# Side-chain swaps in an antibody Fv designed against archaeal TATA-box-binding protein

The target is an archaeal TATA-box-binding protein, which recognizes promoter DNA at the start of transcription. The site combines a largely nonpolar helix face with neighboring strands and proline-rich loops, and has charged residues along one edge.

Target sequence: MVKMIRVNVSITNVSAERFWDARKPIPPIKINTNLNLVAVEKKKEDFLEVPFVLTVNYNPSIAQISMKGRAFVTGNKDEVGKIHKDYKEKKPPPPVIVQSISNVVFVESVLISRTLNIPPPIPLPTIPAKKPSEERPSKLDYTA

Starting Fv: VH: EVTLKESGPALVKPTQTLTLTCTFSGFMLSDLFMGLGWIRQPPGKALEWLANIYWLNLKYYNPSLKNRLTISKDTSKNQVVLTMTNMDPVDTATYYCARSEGPKGLVWGQGTMVTVSS VL: DIQMTQSPSSLSASVGDRVTITCLASEDVSDYLAWYQQKPGKAPKLLIYAASNLQSGVPSRFSGSGSGTDYTLTISSLQPEDFATYYCQQQIWNPLTFGGGTKVEIK

In silico complex, binder last:
């Protein structure tokens, strides 16, 4: 069994709004995606919770998506302690935490963008633009 | 099927700012989760990580170089840009763009040689 | 910073030899450890990820083992195309750091 840090991500709140009239052509847009890690909360010697807020802004004034959630991080005592210490020293978290959050919020962002009839917050390849994210069996990217 | 291509000047004078661009092609949806970054290798020496940037606009820098480095992305152009200020002859190296695949390590571009001399 | 110490820094070996390269991390890297092969003038190529997982397309003579701070790359029967420099890298703690490299040369 590989003894790697485990990260599970849960979204607790989704808020999204399209400001642009759906009947009008969407103008050229700039999409800004920003993740804020609100805290790093050491719950046990082997367990952290990382509340986060993601915002996706479609500029100028086209739409906004906001997601709140928590990353649940399990590791050994030294790993958990180091993550917590680094946070207090204003250092970025290990890449595995960011990548785990990214995997979950990306899927949700695409789904929400379809609901609002706005472009997904990704640069799409020309040919496979019609292909949604249906790769459920190979979810290795979601479990760190 | 993602490819990475570095571009930028081959020669830079001391004190100048180096700007390197990584352009990726053959783009896959899964690649949006991956970090993109920069690693350098002086001739005959070991690899040194410089910076990473993620889709979520989080940025990681090598602490020994943090005050000299800036990384940014332009997803509309499929580009990641690194700037490095106050170049010195010791910064002569091959600069690689690399895509992080999380615990699966790095996928590398071909690299671009940057020589810093008067 | 996590210091990654590779040994040996170089070695000479013959085709068919078993080659072992070690990588010591200054702190526990929790199996977030990759091995790369680099030939002169070329970019590094991933061999092993997550300490022991063989990358697709890499020959089965390559294997990785270890845990915690101690990691090993093994080539069970060295081939002519395996003469290269090998690097380890930890991928959990910022800054992401590489070992100093191990050059494998023809004897």
């Amino acid at each position: 069994m590989v003894k790697m840090i485990r990260v599970n991500v849960s979204i607790t709140n989704v808020s999204a709004e399209r400001f642009w009239d759906a009947r009008k052509p969407i103008p050229p847009i700039k999409i800004n995606t920003n993740l804020n890690l609100v805290a790093v909360e050491k719950k046990k010697e082997d367990f952290l919770e990382v509340p986060f807020v993601l915002t996706v802004n479609y500029n100028p004034s086209i739409a906004q998506i906001s997601m709140k959630g928590r990353a649940f991080v399990t590791g050994n005592k030294d790993e958990v302690g180091k993550i917590h210490k680094d946070y207090k020293e204003k250092k970025p978290p290990p890449p595995v935490i960011v990548q785990s959050i990214s995997n979950v919020v990306f899927v949700e962002s695409v789904l929400i963008s379809r609901t609002l009839n706005i472009p997904p917050p990704i640069p799409l390849p020309t040919i496979p633009a019609k292909k949604p994210s249906e790769e459920r069996p190979s979810k290795l990217d979601y479990t760190a | 099927e993602v490819t990475l291509k570095e571009s930028g000047p081959a020669l830079v004078k001391p004190t100048q700012t180096l700007t390197l661009t990584c352009t990726f092609s053959g783009f896959m949806l899964s690649d949006l989760f991956m970090g993109l970054g920069w690693i350098r290798q002086p001739p005959g020496k070991a690899l040194e990580w410089l910076a990473n940037i993620y889709w979520l606009n989080l940025k990681y820098y090598n602490p020994s170089l943090k005050n000299r480095l800036t990384i940014s992305k332009d997803t509309s152009k499929n580009q990641v840009v690194l700037t490095m200020t106050n170049m010195d002859p010791v910064d002569t190296a091959t600069y690689y763009c690399a895509r992080s695949e999380g615990p699966k390590g790095l996928v590398w571009g071909q690299g671009t040689m940057v020589t810093v001399s008067s | 910073d996590i210091q990654m110490t590779q040994s040996p820094s170089s070695l000479s070996a013959s085709v068919g030899d078993r080659v072992t390269i070690t990588c010591l991390a200054s702190e526990d890297v929790s199996d977030y450890l990759a091995w790369y092969q680099q030939k002169p003038g070329k970019a590094p190529k991933l061999l092993i990820y997550a300490a022991s997982n063989l990358q697709s397309g890499v020959p089965s003579r390559f294997s990785g083992s270890g845990s915690g701070t101690d990691y090993t790359l093994t080539i069970s029967s060295l081939q002519p195309e395996d003469f290269a420099t090998y690097y380890c890298q930890q991928q959990i703690w910022n800054p992401l750091t590489f070992g100093g490299g191990t050059k494998v040369e023809i004897k």

Binder residues are marked HC (heavy chain) or LC (light chain), and each chain is numbered sequentially rather than by an antibody scheme. Initially, the HC loops cover target Leu35, Val98, Ser102 and Phe106, while the LC loops reach target Met4, Lys82 and Pro94. All structures are computed, and each change in binding reflects how a model rates the variant's interface rather than a measurement. Each candidate is compared with the template, the best design up to that point.

## 1. LC tyrosine 32 to arginine

Swapping LC tyrosine 32 to arginine in CDR-L1 is predicted to impair binding severely. The tyrosine rests against target Met4 and Val96, whereas the arginine candidate cannot be placed reliably on the target. A charged, flexible side chain is probably a poor substitute for a ring on this nonpolar patch.

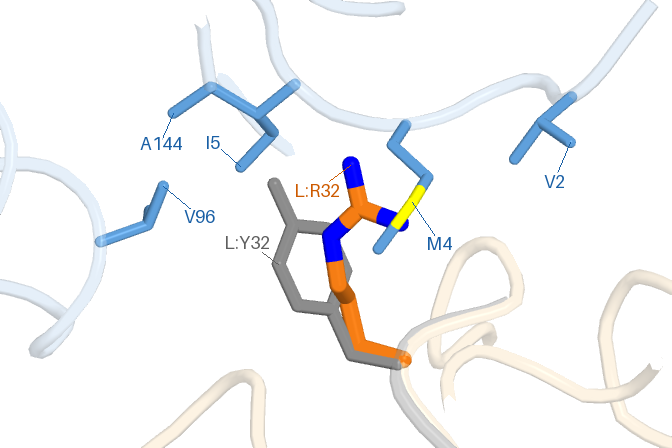
LC tyrosine 32 (gray) to arginine (orange), overlaid on the template's pose, with target Val2, Met4, Ile5 and Val96 in blue. Here and below, any dashes link polar atoms that lie close in one sampled model; a bond that most other predictions lack is treated as absent in the text.

## 2. LC tryptophan 93 to proline

With LC tryptophan 93 changed to proline, the modelled interaction gets much weaker. This CDR-L3 tryptophan lies across target Glu79, Lys82, Ile83 and Pro94, and no dependable pose emerges for its replacement. Proline offers far less surface and restricts the backbone, either of which could be responsible.

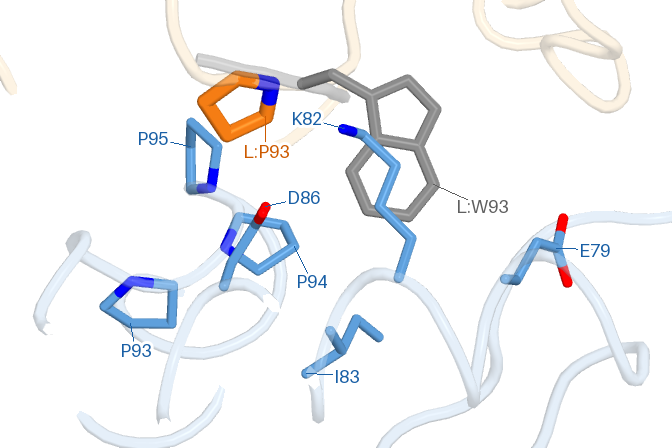
LC tryptophan 93 to proline, overlaid on the template's pose, near target Glu79, Lys82, Ile83 and Pro94.

## 3. HC tryptophan 55 to leucine

Swapping HC tryptophan 55 to leucine in CDR-H2 is predicted to improve binding greatly, and this candidate becomes the template. The tryptophan contacts target Thr33, Phe106 and Pro121 and hydrogen-bonds to that proline's backbone. In a shifted pose, leucine sits against target Ser102, Phe106 and Ile122. Neighboring HC Leu56 also reaches target Ile122, but loses its backbone hydrogen bond with target Leu35. Removing the bulky indole may let the loop settle more comfortably against the helix.

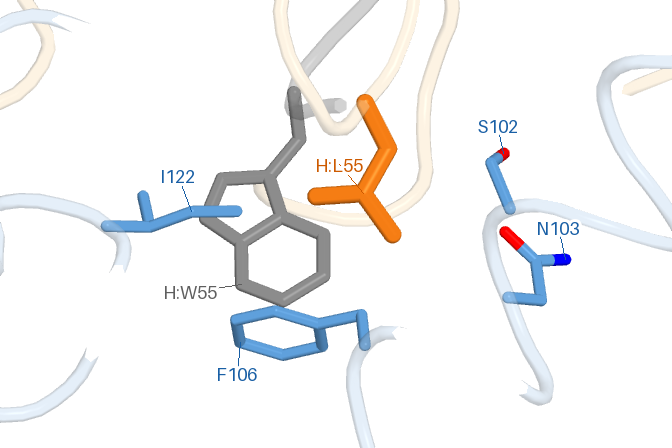
HC tryptophan 55 to leucine, with the earlier binder overlaid on the new pose, beside target Ser102, Asn103, Phe106 and Ile122.

## 4. HC asparagine 57 to methionine and tyrosine 60 to leucine

Changing HC asparagine 57 to methionine and HC tyrosine 60 to leucine makes the modelled interaction much weaker. The asparagine has no stable partner, and methionine only grazes target Thr33. Leucine keeps the tyrosine's contacts with target Pro92 and Pro95 and adds Val98, but cannot reproduce its hydrogen bond to the target Pro93 backbone. The pose moves, and HC Leu56 leaves target Ser102 and Ile122. The effects of these CDR-H2 swaps cannot be separated.

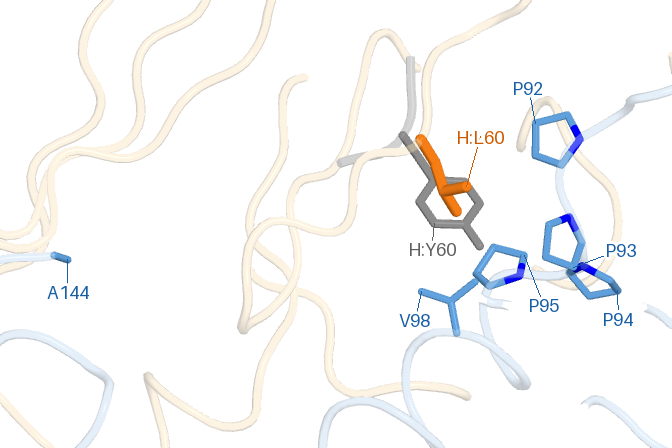
HC tyrosine 60 to leucine, with target Pro92, Pro93, Pro95 and Val98.

## 5. HC leucine 58 to arginine

Predicted binding falls sharply on swapping HC leucine 58 to arginine. The CDR-H2 leucine leans on target Val98, while the arginine candidate has no trustworthy pose. A likely reason is the cost of burying a charge against this nonpolar part of the helix.

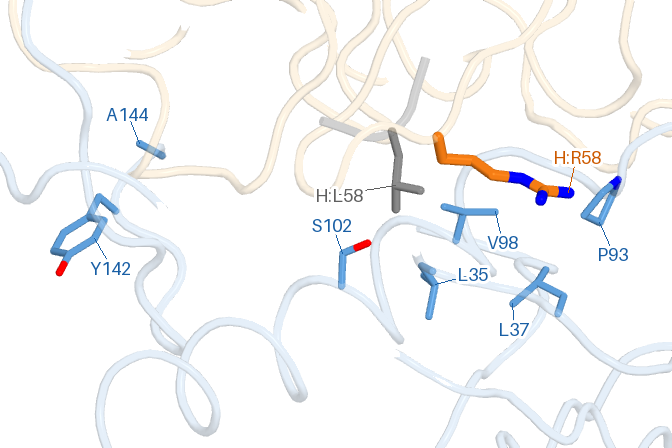
HC leucine 58 to arginine, with target Leu35, Leu37, Val98 and Ser102.

## 6. LC asparagine 94 to phenylalanine

The swap of LC asparagine 94 to phenylalanine strengthens the modelled interaction and is carried forward. Where the CDR-L3 asparagine merely brushes target Pro92, phenylalanine lies against Pro92 and Pro95. Aromatic faces pair well with proline rings, which plausibly explains the gain. The pose also shifts, bringing HC Leu56 to target Leu54 and Val105, while HC Tyr60 loses its hydrogen bond to target Pro93.

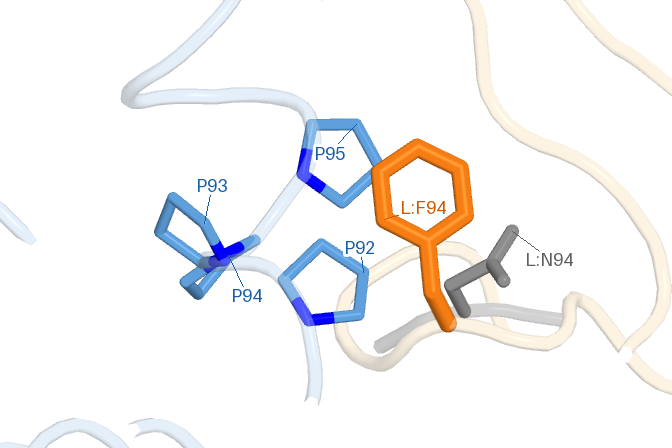
LC asparagine 94 to phenylalanine, beside target Pro92 through Pro95.

## 7. LC phenylalanine 94 to tyrosine

Changing LC phenylalanine 94 to tyrosine is predicted to impair binding greatly. The ring retains target Pro92 and Pro95 and adds Pro93, but HC Leu55 loses its hold on target Ser102, Asn103 and Phe106. The local contacts do not explain the result, though the added hydroxyl may disturb how the rest of the Fv sits.

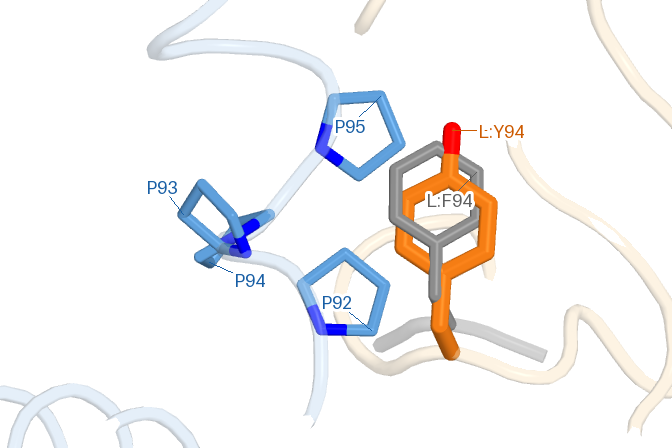
LC phenylalanine 94 to tyrosine, beside target Pro92 through Pro95.

## 8. HC proline 103 to glutamate

Swapping HC proline 103 to glutamate in CDR-H3 leaves predicted binding essentially unchanged, so the template keeps proline. The proline makes no consistent contact, whereas glutamate reaches target Met4, and LC Tyr32 gains contact with target Val96. Methionine offers a carboxylate no charge partner, which may be why the new contact adds little.

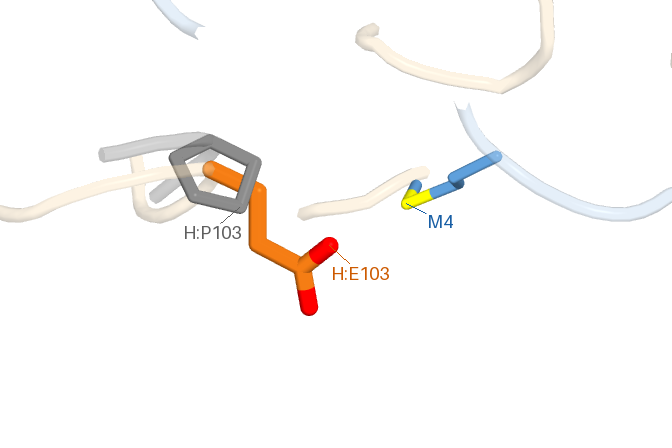
HC proline 103 to glutamate, with target Met4.

## 9. HC leucine 56 to tryptophan and LC tyrosine 32 to lysine

Together, HC leucine 56 to tryptophan and LC tyrosine 32 to lysine weaken the modelled interaction considerably. The CDR-H2 leucine occupies a pocket lined by target Thr33, Leu35, Leu54, Val105 and Phe106. Tryptophan keeps these partners, extends to target Ser102, Pro121 and Ile122, and hydrogen-bonds to the serine's backbone. Lysine only skims target Met4, where the tyrosine makes firm contact. Crowding of the pocket, loss of the LC ring or both could be at fault.

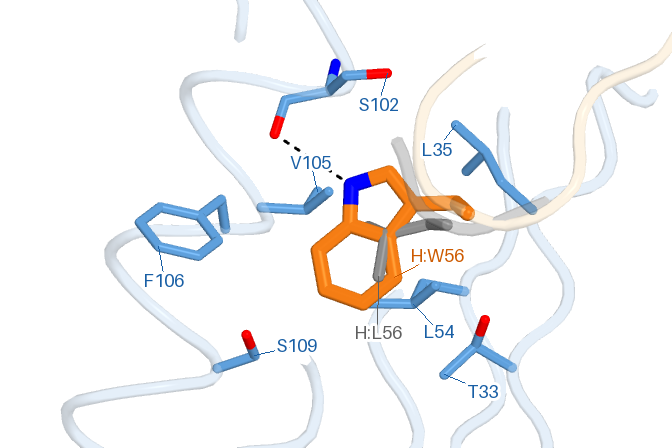
HC leucine 56 to tryptophan, among target Thr33, Leu35, Leu54, Val105 and Phe106.

## 10. LC tyrosine 32 to leucine

A swap of LC tyrosine 32 to leucine is predicted to impair binding heavily. Leucine fails to keep the contact with target Met4, and HC Leu55 comes away from target Ser102 and Asn103. Because an uncharged replacement also fares poorly, the reach or shape of tyrosine probably matters beyond the avoidance of charge.

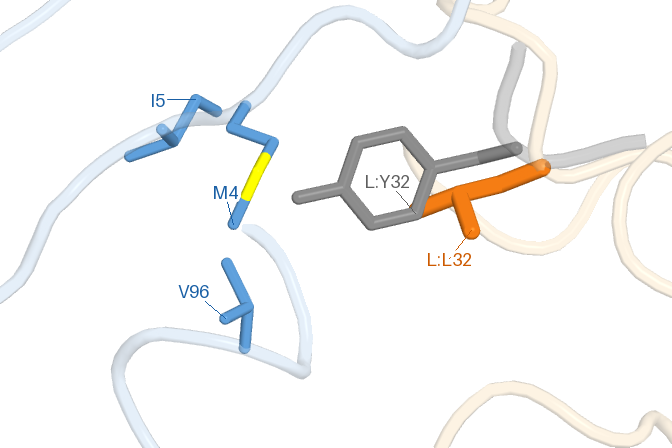
LC tyrosine 32 to leucine, with target Met4, Ile5 and Val96.

## 11. HC glycine 35 to tyrosine and tyrosine 60 to valine

Changing HC glycine 35 to tyrosine and HC tyrosine 60 to valine makes the modelled interaction much stronger, and both swaps enter the template. Their own partners stay the same: HC position 35, in CDR-H1, still grazes target Gln99, and HC position 60 still meets target Pro92 and Val98. Nearby, new hydrogen bonds link the HC Leu55 backbone to target Ser102, the HC Leu56 backbone to target Thr33, and HC Asn57 to that threonine's backbone. The pair may help CDR-H2 seat more closely, but neither swap can be credited alone.

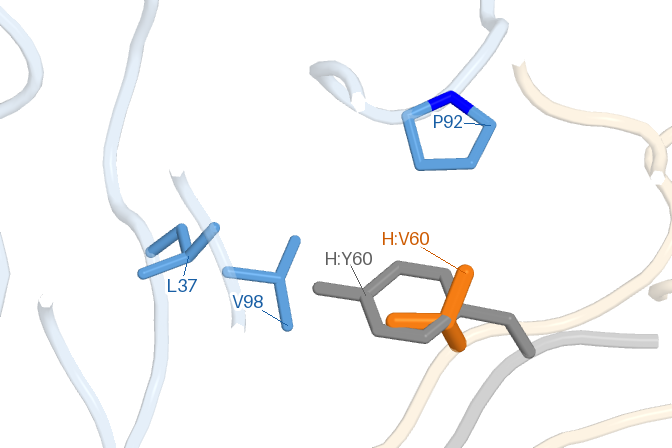
HC tyrosine 60 to valine, with target Leu37, Pro92 and Val98.

## 12. HC leucine 56 to phenylalanine

With HC leucine 56 swapped to phenylalanine, predicted binding drops steeply. The ring touches the same pocket residues and keeps the backbone pairing with target Leu35, but the hydrogen bond to target Thr33 disappears, as does the one between HC Leu55 and target Ser102. A larger, more rigid side chain may push the loop's backbone out of position, a reading also compatible with candidate 9.

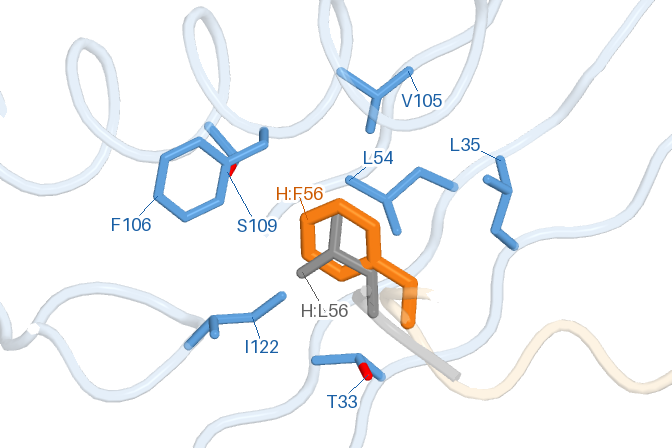
HC leucine 56 to phenylalanine, among target Thr33, Leu35, Leu54, Val105 and Phe106.

## 13. HC tyrosine 35 to asparagine

Swapping HC tyrosine 35 to asparagine has little effect on the modelled interaction, and tyrosine stays. Asparagine hydrogen-bonds to target Gln99, which the tyrosine hardly reaches, while HC Leu55 loses its bond to target Ser102 and HC Leu56 its contact with target Ile122. The changes may offset each other, and a ring appears unnecessary here.

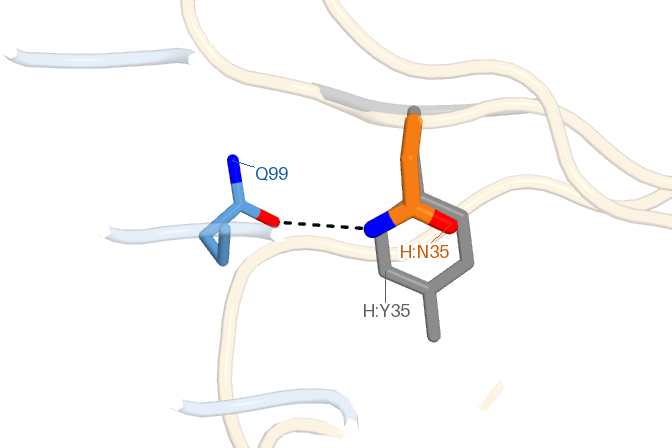
HC tyrosine 35 to asparagine, with target Gln99.

## 14. LC phenylalanine 94 to tryptophan and proline 95 to glutamine

Combining LC phenylalanine 94 to tryptophan with LC proline 95 to glutamine is predicted to impair binding severely. In the template, the phenylalanine covers target Pro92, Pro94 and Pro95, and the LC proline lightly touches target Lys91. The candidate's placement is too uncertain to assign contacts. The larger ring may not fit, or losing proline may loosen CDR-L3.

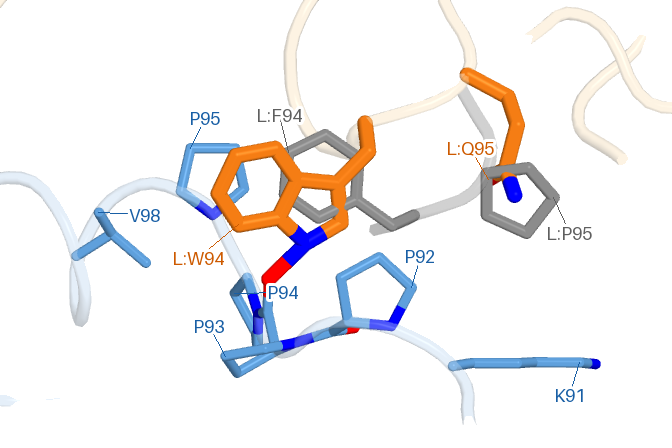
LC phenylalanine 94 to tryptophan and LC proline 95 to glutamine, near target Lys91 through Pro95 and Val98.

## 15. HC leucine 55 to serine

Changing HC leucine 55 to serine leaves predicted binding about level, and leucine is retained. Serine preserves the backbone hydrogen bond to target Ser102 and the contact with target Phe106, giving up only target Ile122. This suggests that candidate 3 benefits more from removing tryptophan than from leucine's nonpolar surface.

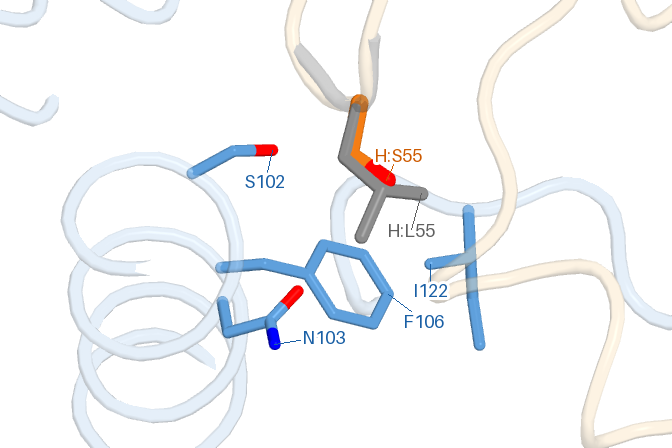
HC leucine 55 to serine, with target Ser102, Asn103, Phe106 and Ile122.

## 16. LC tryptophan 93 to phenylalanine

After a swap of LC tryptophan 93 to phenylalanine, the modelled interaction is about as strong as before, and the template stands. The smaller ring loses target Ile83 but holds target Lys82 and Pro94. Set beside the proline result, this suggests that an aromatic face is useful here but need not be an indole.

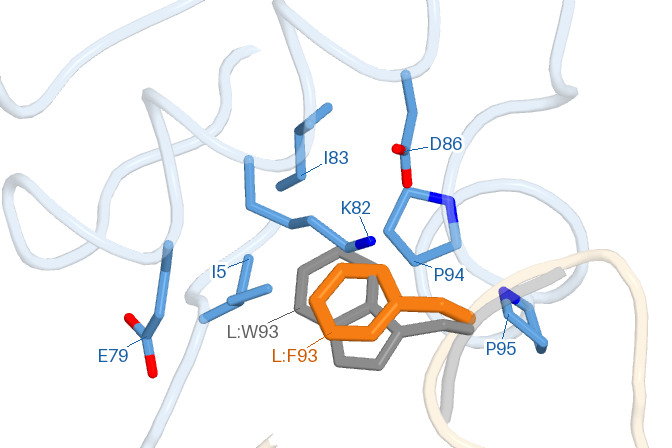
LC tryptophan 93 to phenylalanine, with target Glu79, Lys82, Ile83 and Pro94.

## 17. HC methionine 28 to tyrosine

The CDR-H1 swap of HC methionine 28 to tyrosine makes no appreciable difference to predicted binding and is not adopted. Either side chain makes only glancing contact with target Pro125, as expected of a position on the rim of the interface.

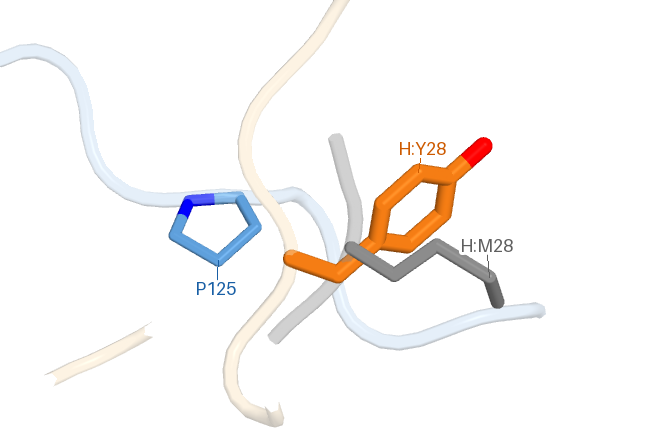
HC methionine 28 to tyrosine, with target Pro125.

## The resulting design and what the target favors

Candidate 11 is the best design overall, with much stronger predicted binding than the starting Fv. It carries HC glycine 35 to tyrosine, HC tryptophan 55 to leucine, HC tyrosine 60 to valine and LC asparagine 94 to phenylalanine, and its interface is modelled with confidence.

Final Fv: VH: EVTLKESGPALVKPTQTLTLTCTFSGFMLSDLFMYLGWIRQPPGKALEWLANIYLLNLKVYNPSLKNRLTISKDTSKNQVVLTMTNMDPVDTATYYCARSEGPKGLVWGQGTMVTVSS VL: DIQMTQSPSSLSASVGDRVTITCLASEDVSDYLAWYQQKPGKAPKLLIYAASNLQSGVPSRFSGSGSGTDYTLTISSLQPEDFATYYCQQQIWFPLTFGGGTKVEIK

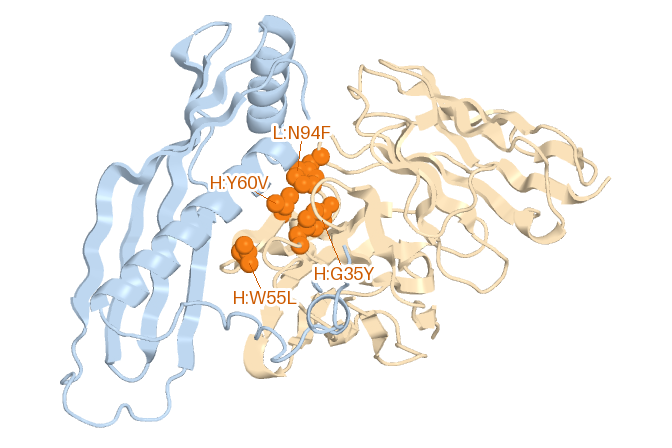
The whole final complex, with the target in pale blue, the binder in pale orange and side chains that differ from the start as orange spheres.

The predictions favor a compact CDR-H2 whose backbone can hydrogen-bond to target Thr33, Leu35 and Ser102. Leucine suits HC position 56, in the pocket around target Leu54, Val105 and Phe106, and HC position 58, against target Leu35, Leu37 and Val98. HC position 55 accepts leucine or serine. Valine at HC position 60 is supported only alongside tyrosine or asparagine at HC position 35. HC Leu32 and Phe33 also cover target Phe106, though no alternatives are tested.

On the LC, the predictions favor aromatic rings: phenylalanine at position 94 against the target's run of prolines, and tryptophan or phenylalanine at position 93 against target Lys82 and Pro94. They also support keeping LC Tyr32, although it is not among the final design's main contacts. At the edge, LC Asp1 and Glu27 form modelled salt bridges with target Lys91 and Lys82, respectively.

The swaps to avoid, on these predictions, are tryptophan at HC position 55, an aromatic ring at HC position 56, arginine at HC position 58, arginine or leucine at LC position 32, proline at LC position 93 and tyrosine at LC position 94.